The antibody Fv discussed here covered a patch of strands and adjoining loops on the RNA chaperone Hfq from Bacillus, where hydrophobic side chains lay beside charged ones. All structures and binding effects below were predicted, and none were measured.

Target: MGRNVMELQTKILDEIMNSKKEIELILVNGFRMKGTIEGHDKFSIVFKSNGNQQMIFKHAISTIVR

Starting Fv: VH: QVQLQESGAGLVKPSETLSLTCGVAGGSISGYFWSWIRQPPGKGLEWIGEIYGSDNIFYNPSLKSRVTISVDTSKSQFSLKLSSVTAADTAVYYCARGGGEGISSSAFDYWGQGTLVTVSS VL: DIQMTQSPSILSASVGDRVTITCRASQSIFDFLAWYQQKPGKAPTLVIYDASKLASGVPSRFSGTESGTEFTLTISSLQPDDFATYYCQQGRSVPYTFGQGTKLEIK

Predicted structure:
Amino acid sequence: MGRNVMELQTKILDEIMNSKKEIELILVNGFRMKGTIEGHDKFSIVFKSNGNQQMIFKHAISTIVR
Amino acid sequence: QVQLQESGAGLVKPSETLSLTCGVAGGSISGYFWSWIRQPPGKGLEWIGEIYGSDNIFYNPSLKSRVTISVDTSKSQFSLKLSSVTAADTAVYYCARGGGEGISSSAFDYWGQGTLVTVSS
Amino acid sequence: DIQMTQSPSILSASVGDRVTITCRASQSIFDFLAWYQQKPGKAPTLVIYDASKLASGVPSRFSGTESGTEFTLTISSLQPDDFATYYCQQGRSVPYTFGQGTKLEIK
Repeated sequence: MGRNVMELQTKILDEIMNSKKEIELILVNGFRMKGTIEGHDKFSIVFKSNGNQQMIFKHAISTIVR
Repeated sequence: QVQLQESGAGLVKPSETLSLTCGVAGGSISGYFWSWIRQPPGKGLEWIGEIYGSDNIFYNPSLKSRVTISVDTSKSQFSLKLSSVTAADTAVYYCARGGGEGISSSAFDYWGQGTLVTVSS
Repeated sequence: DIQMTQSPSILSASVGDRVTITCRASQSIFDFLAWYQQKPGKAPTLVIYDASKLASGVPSRFSGTESGTEFTLTISSLQPDDFATYYCQQGRSVPYTFGQGTKLEIK
């Protein structure tokens, strides 16, 4: 059960990353960011916004709007 | 073409609960942020809060202790409850959709016509 | 909270004029800036989103620009239908906040 969730999450994140399309990231504190997903691992994503890359922990993410 | 329509009582007694519903026609309620925004007569606009899905909710901190926003997808509706009202809560209340189709989700691309709620003292 | 300050509060102009309304954010909001038009007794309508993009059905005489935390709405040749109150709104962080409005009146 947990393995299937991790595979689905990875697959969705890979699809977003490979599309190279700008997406909206809404953080749990209500901040909105526009940018691209440049990488991801078990606990975090690398997000490029306004020319800057930053690592964002997945627990800080409320919603990804494709 | 999406259409939004506010409904509910236009007169509410002080200390009671203001309750409004927004009906959504011509489009899906799923997949969008939905907001309540109010405007006291002759004054500017104040964002009350937004909801995505059933439980992804943000409220204006100035109202957070008194406000509840909820969605009923089976009825294509979302609702506002504002408790313990005073005359300061008299305003035109709007429901609005956060943007879709390439528009930022925090820009409001469709609005209801608005409904005046008066808190009588 | 991010404060949005509009100027001027009231703008008197004639049909055919080029008019400019400005809005300043109290901190960086990137391009999370929308402009709305509101006529008396009506709901606001979206004019500009993402600081500079025209909403569907909005005439090309409307344009938006940004420089840092300062945002500008321009109407290049004012038409009778454009007399209304205009609001800017930041959508960068909750609570979303609006400017106090600019009433565009016929001279």

Numbering is sequential along each chain and follows no antibody scheme. Each design was built on and compared with the reference, meaning the best design so far, initially the starting Fv.

## Design 1: light-chain p.Phe32Glu

Phe32 in CDR-L1 rested against target Arg32, Met33 and Lys34. The p.Phe32Glu variant's engagement with the target likely faded. No reliable pose emerged, but charge attraction was presumably a poor substitute for a ring lying along those side chains.

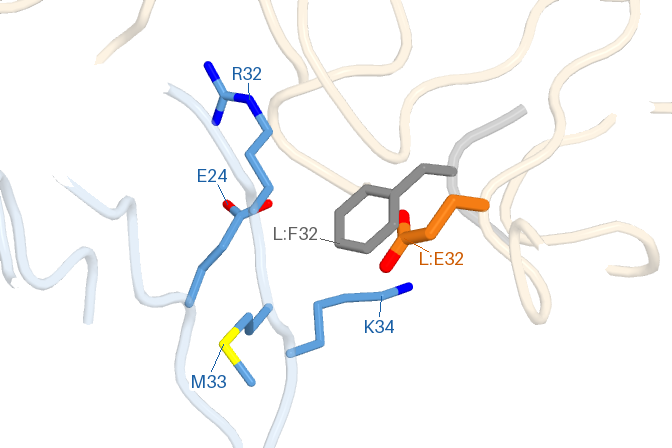
Light-chain p.Phe32Glu, with the old side chain gray, the new one orange, and target Glu24, Arg32, Met33 and Lys34 blue. Each close-up shows one of several predicted models, with close polar atoms joined by dashes; some don't hold up in repeat predictions, and the text doesn't count them.

## Design 2: heavy-chain p.Ser105Leu

Ser105 in CDR-H3 hydrogen-bonded to target Glu24 and Arg32, and its backbone also bonded to that glutamate. With p.Ser105Leu, the binder's predicted hold loosened. The complex could not be modelled confidently; leucine lacks the hydroxyl and may have crowded this polar spot.

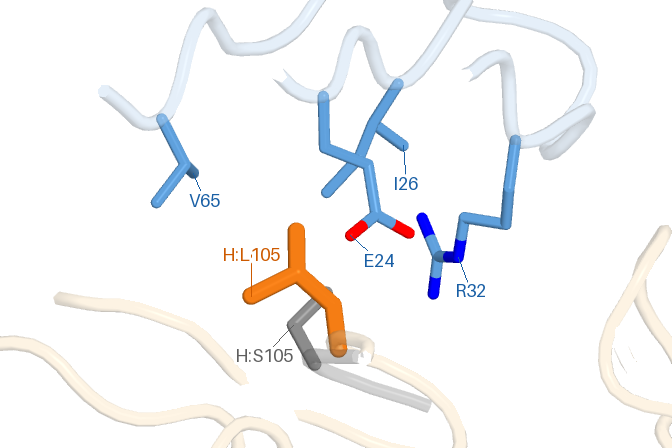
Heavy-chain p.Ser105Leu beside target Glu24 and Arg32.

## Design 3: heavy-chain p.Phe58His

Phe58 in CDR-H2 covered target Ile26, Val28 and Gly30. Histidine here was a probable impairment. Its placement was uncertain, though a smaller, more polar ring plausibly suited this greasy patch less well.

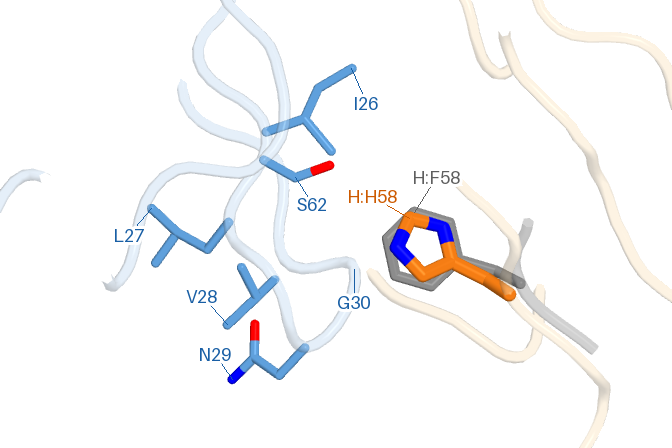
Heavy-chain p.Phe58His near target Ile26, Val28 and Gly30.

## Design 4: heavy-chain p.Glu50Ser

Glu50 in CDR-H2 formed a salt bridge with target Arg32. The serine variant's engagement was predicted to weaken, leaving the starting Fv as the reference. There was no dependable structure, but a short, neutral side chain cannot preserve that charge pair.

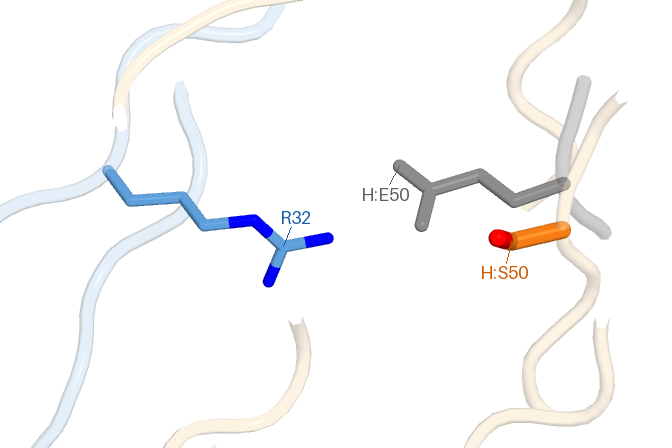
Heavy-chain p.Glu50Ser with target Arg32.

## Design 5: heavy-chain p.Tyr52Asn

Tyr52 in CDR-H2 leaned on target Thr63. With p.Tyr52Asn, the modelled hold tightened, and this became the reference. Asparagine only grazed the threonine, while heavy-chain Phe33 gained contact with target Val65 and heavy-chain Ser106 lost contact with target Arg32. Removing the bulky ring may have let neighbouring residues settle better.

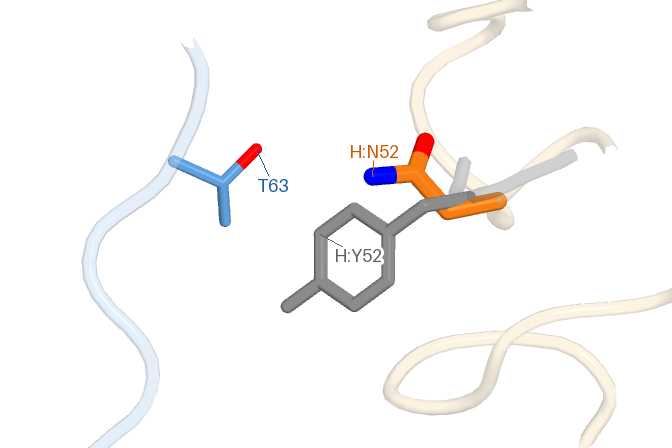
Heavy-chain p.Tyr52Asn beside target Thr63.

## Design 6: light-chain p.Arg92Gln

Arg92 in CDR-L3 touched target Phe31 and bonded to the backbone of target Arg32 through both its backbone and side chain. Glutamine was a probable improvement and was carried forward. It kept those hydrogen bonds without the phenylalanine contact, and heavy-chain Ser106 again met target Arg32. Shedding a positive charge near that arginine probably eased repulsion.

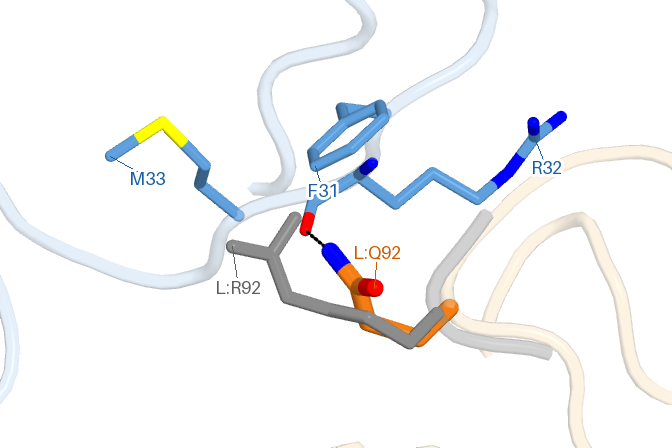
Light-chain p.Arg92Gln with target Phe31, Arg32 and Met33.

## Design 7: light-chain p.Gln92Phe

The newly installed Gln92 hydrogen-bonded to the backbone of target Arg32. The p.Gln92Phe variant's predicted engagement fell sharply. No trustworthy pose resulted, but unlike arginine and glutamine, phenylalanine has no side-chain hydrogen-bond donor, which may explain the drop.

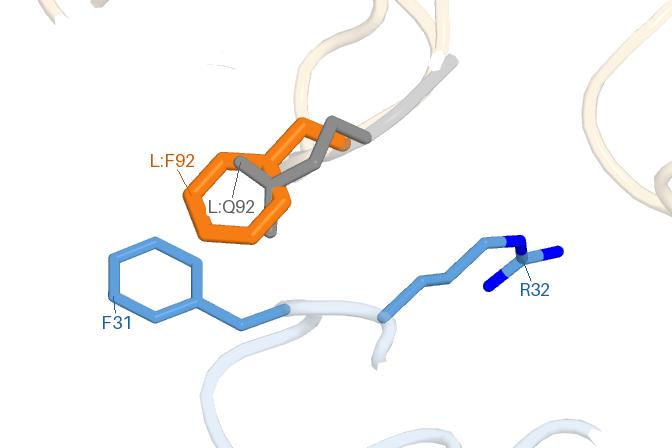
Light-chain p.Gln92Phe near target Phe31 and Arg32.

## Design 8: light-chain p.Phe32Asp

In this reference, light-chain Phe32 contacted target Glu24, Arg32, Met33 and Lys34. With p.Phe32Asp, the computed hold loosened greatly. The geometry was unresolved. As with glutamate here, the likely cost was lost packing, perhaps compounded by repulsion from target Glu24.

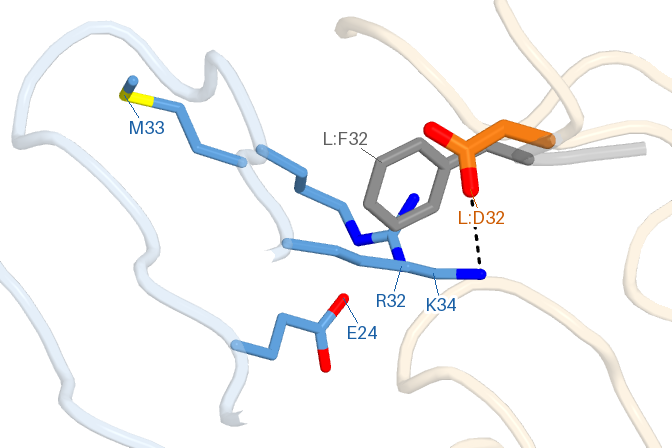
Light-chain p.Phe32Asp with target Glu24, Arg32, Met33 and Lys34.

## Design 9: heavy-chain p.Phe58Met and p.Ser106Leu

Heavy-chain Phe58 lay against target Val28 and Gly30, and Ser106 in CDR-H3 against target Arg32. The pair was a probable major impairment, with no credible pose. Either losing the flat ring or crowding the arginine could have been responsible.

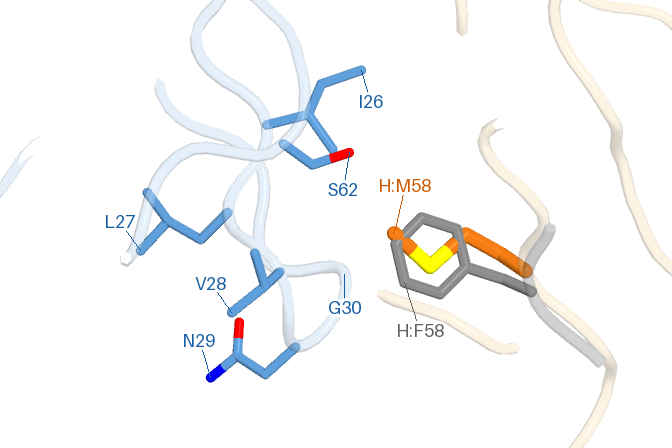
Heavy-chain p.Phe58Met near target Ile26, Val28 and Gly30.

## Design 10: light-chain p.Asp31Tyr and p.Ser93Gln

Asp31 in CDR-L1 made a salt bridge with target Lys34, and Ser93 in CDR-L3 touched target Phe31. This variant's engagement was predicted to fade badly. Its contacts could not be assigned. Losing the salt bridge was a plausible cause, although neither mutation was tested alone.

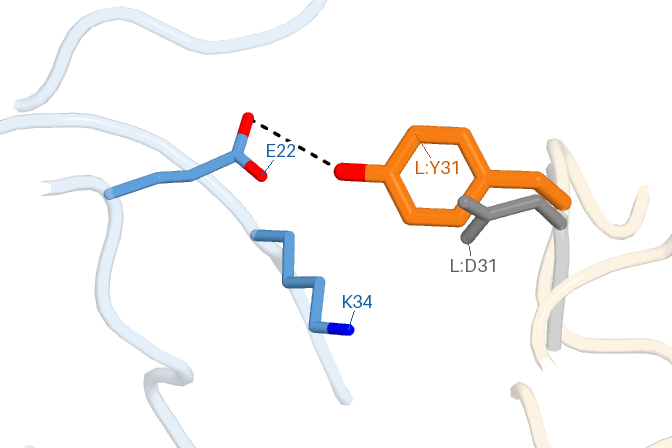
Light-chain p.Asp31Tyr beside target Glu22 and Lys34.

## Design 11: heavy-chain p.Asn52Phe and p.Ser105Asn

Heavy-chain Asn52 by now hydrogen-bonded to target Thr63, while heavy-chain Ser105 linked target Glu24 and Arg32. With both mutations, the expected hold became far looser, and no convincing complex emerged. Restoring a ring and enlarging the serine may both have hurt, but their shares were inseparable.

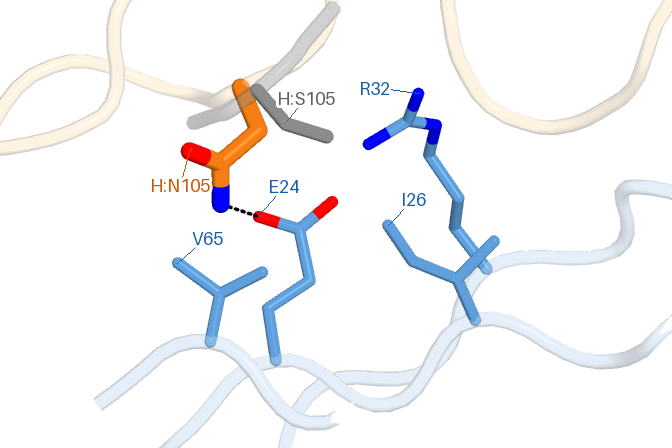
Heavy-chain p.Ser105Asn with target Glu24 and Arg32.

## Design 12: heavy-chain p.Phe58Ile and light-chain p.Asp50Trp

Heavy-chain Phe58 covered target Val28 and Gly30, and Asp50 in CDR-L2 paired with target Lys34. Together the mutations were a probable impairment, so Design 6 remained the reference. Isoleucine merely brushed target Val28, Asn29 and Gly30, while tryptophan lay against target Glu24 and Lys34. Thinner packing and the missing salt bridge may have outweighed a new hydrogen bond from light-chain Tyr96 to the backbone of target Gly30.

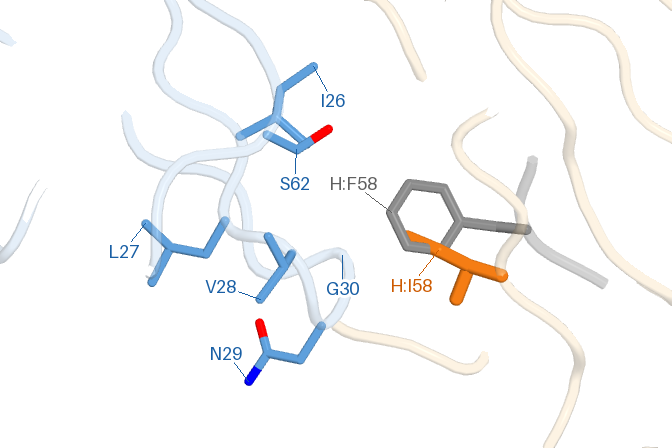
Heavy-chain p.Phe58Ile near target Val28, Asn29 and Gly30.

## Design 13: light-chain p.Ser93Tyr

Light-chain Ser93 sat against target Phe31. The tyrosine variant's predicted engagement remained about steady, and it was not kept. The ring reached target Asn29, Gly30 and Phe31, and light-chain Phe30 picked up target Lys34. The contacts did not explain why this brought no gain.

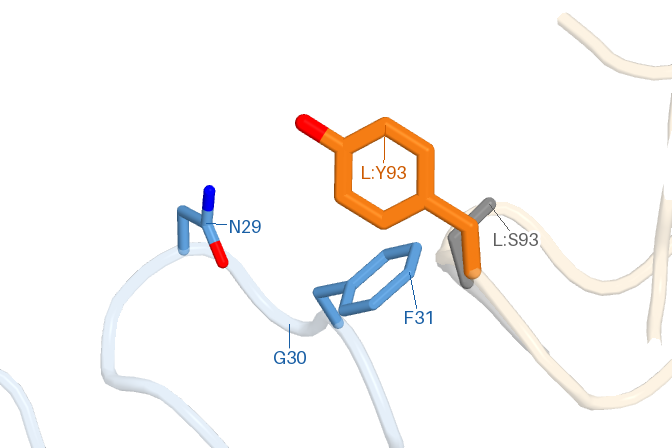
Light-chain p.Ser93Tyr with target Asn29, Gly30 and Phe31.

## Design 14: light-chain p.Phe30Asp

Phe30 in CDR-L1 rested on Asn50 in a target loop. With p.Phe30Asp, the predicted hold tightened, giving a new reference. Aspartate hydrogen-bonded to that asparagine, whose amide probably favored a polar partner. Elsewhere, heavy-chain Phe58 reached target Asn29, and light-chain Tyr96 lost its packing against target Arg32.

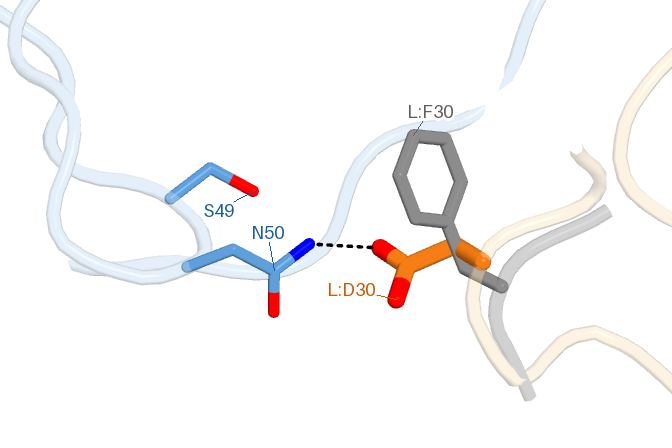
Light-chain p.Phe30Asp beside target Ser49 and Asn50.

## Design 15: light-chain p.Ser93Leu and p.Tyr96Phe

In CDR-L3, Ser93 now only skimmed target Gly30 and Phe31, while Tyr96 hydrogen-bonded to target Arg32. The pair was a probable improvement, and both were kept. Leucine settled against target Phe31, and phenylalanine against the arginine. Light-chain Val94 gained a backbone-to-backbone hydrogen bond with target Gly30, while heavy-chain Phe58 left target Asn29. The loop may have seated more snugly, though neither mutation could be credited alone.

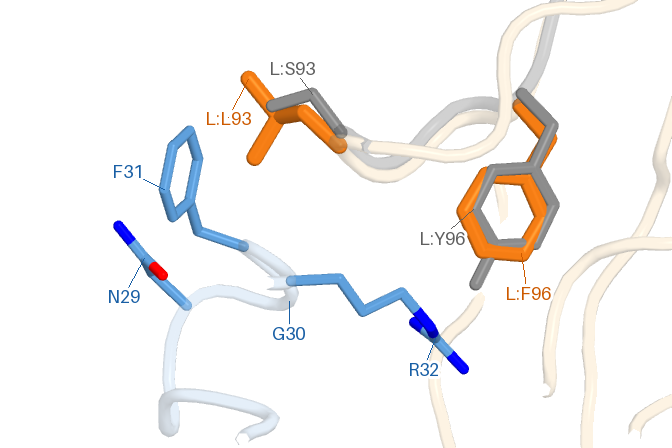
Light-chain p.Ser93Leu and p.Tyr96Phe with target Gly30, Phe31 and Arg32.

## Design 16: heavy-chain p.Asn56Ser

Asn56 in CDR-H2 hydrogen-bonded to target Ser62 and Thr63. The p.Asn56Ser variant's computed engagement stayed roughly level, and the reference stood. Only the bond to target Ser62 survived, suggesting that the threonine bond contributed little.

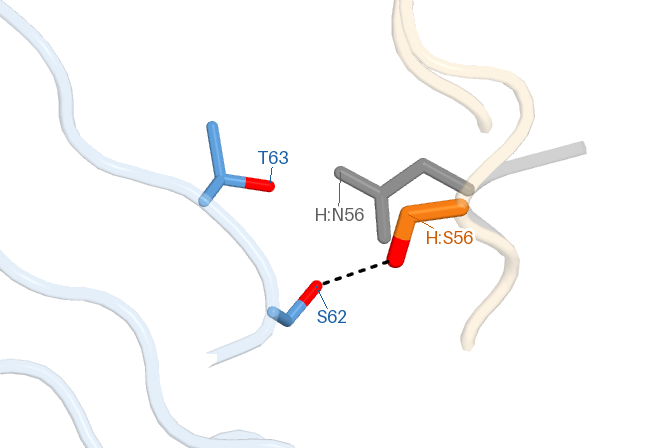
Heavy-chain p.Asn56Ser near target Ser62 and Thr63.

## Design 17: light-chain p.Leu93Thr

Light-chain Leu93 lay against target Phe31. With p.Leu93Thr, the predicted hold was essentially unchanged, so leucine stayed. Threonine kept that contact, which was perhaps sufficient. Light-chain Val94 lost its bond and packing with target Gly30, and heavy-chain Phe58 exchanged target Ile26 for Asn29, at no evident net cost.

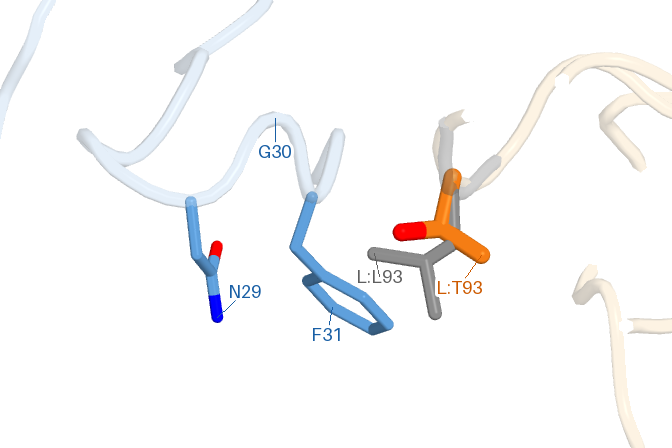
Light-chain p.Leu93Thr with target Asn29, Gly30 and Phe31.

## What the predictions favored

Design 15 was the overall best, with a confidently modelled interface and far better predicted binding than the start. It carried heavy-chain p.Tyr52Asn and light-chain p.Phe30Asp, p.Arg92Gln, p.Ser93Leu and p.Tyr96Phe.

Final Fv: VH: QVQLQESGAGLVKPSETLSLTCGVAGGSISGYFWSWIRQPPGKGLEWIGEINGSDNIFYNPSLKSRVTISVDTSKSQFSLKLSSVTAADTAVYYCARGGGEGISSSAFDYWGQGTLVTVSS VL: DIQMTQSPSILSASVGDRVTITCRASQSIDDFLAWYQQKPGKAPTLVIYDASKLASGVPSRFSGTESGTEFTLTISSLQPDDFATYYCQQGQLVPFTFGQGTKLEIK

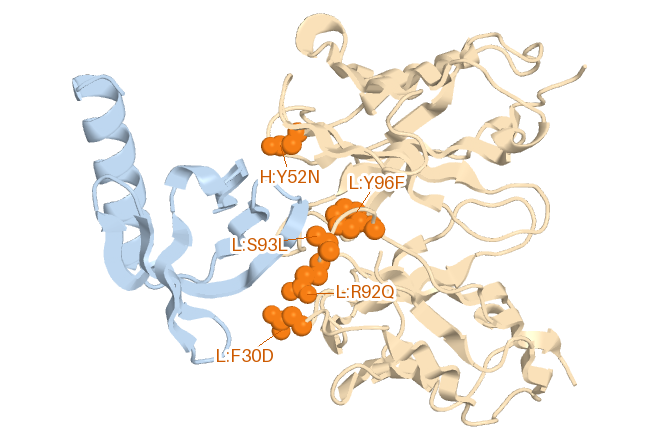
The whole final complex, with the target pale blue, the binder pale orange and side chains that differ from the start as orange spheres.

The predictions favored acidic partners for the target's basic residues: heavy-chain Glu50 for target Arg32 and, on evidence from paired mutations only, light-chain Asp31 and Asp50 for target Lys34. Phenylalanine was preferred for packing at light-chain 32 and heavy-chain 58. Polar sites were best matched by small heavy-chain Ser105 at target Glu24 and Arg32, neutral light-chain Gln92 at the strand backbone, and light-chain Asp30 at target Asn50. Light-chain Leu93 and Phe96 helped as a pair, although light-chain 93 tolerated varied side chains, and heavy-chain 56 accepted asparagine or serine.

The predictions argued against acids at light-chain 32, aromatic bulk at heavy-chain 52 or light-chain 92, larger side chains at heavy-chain 105, and giving up the salt bridges.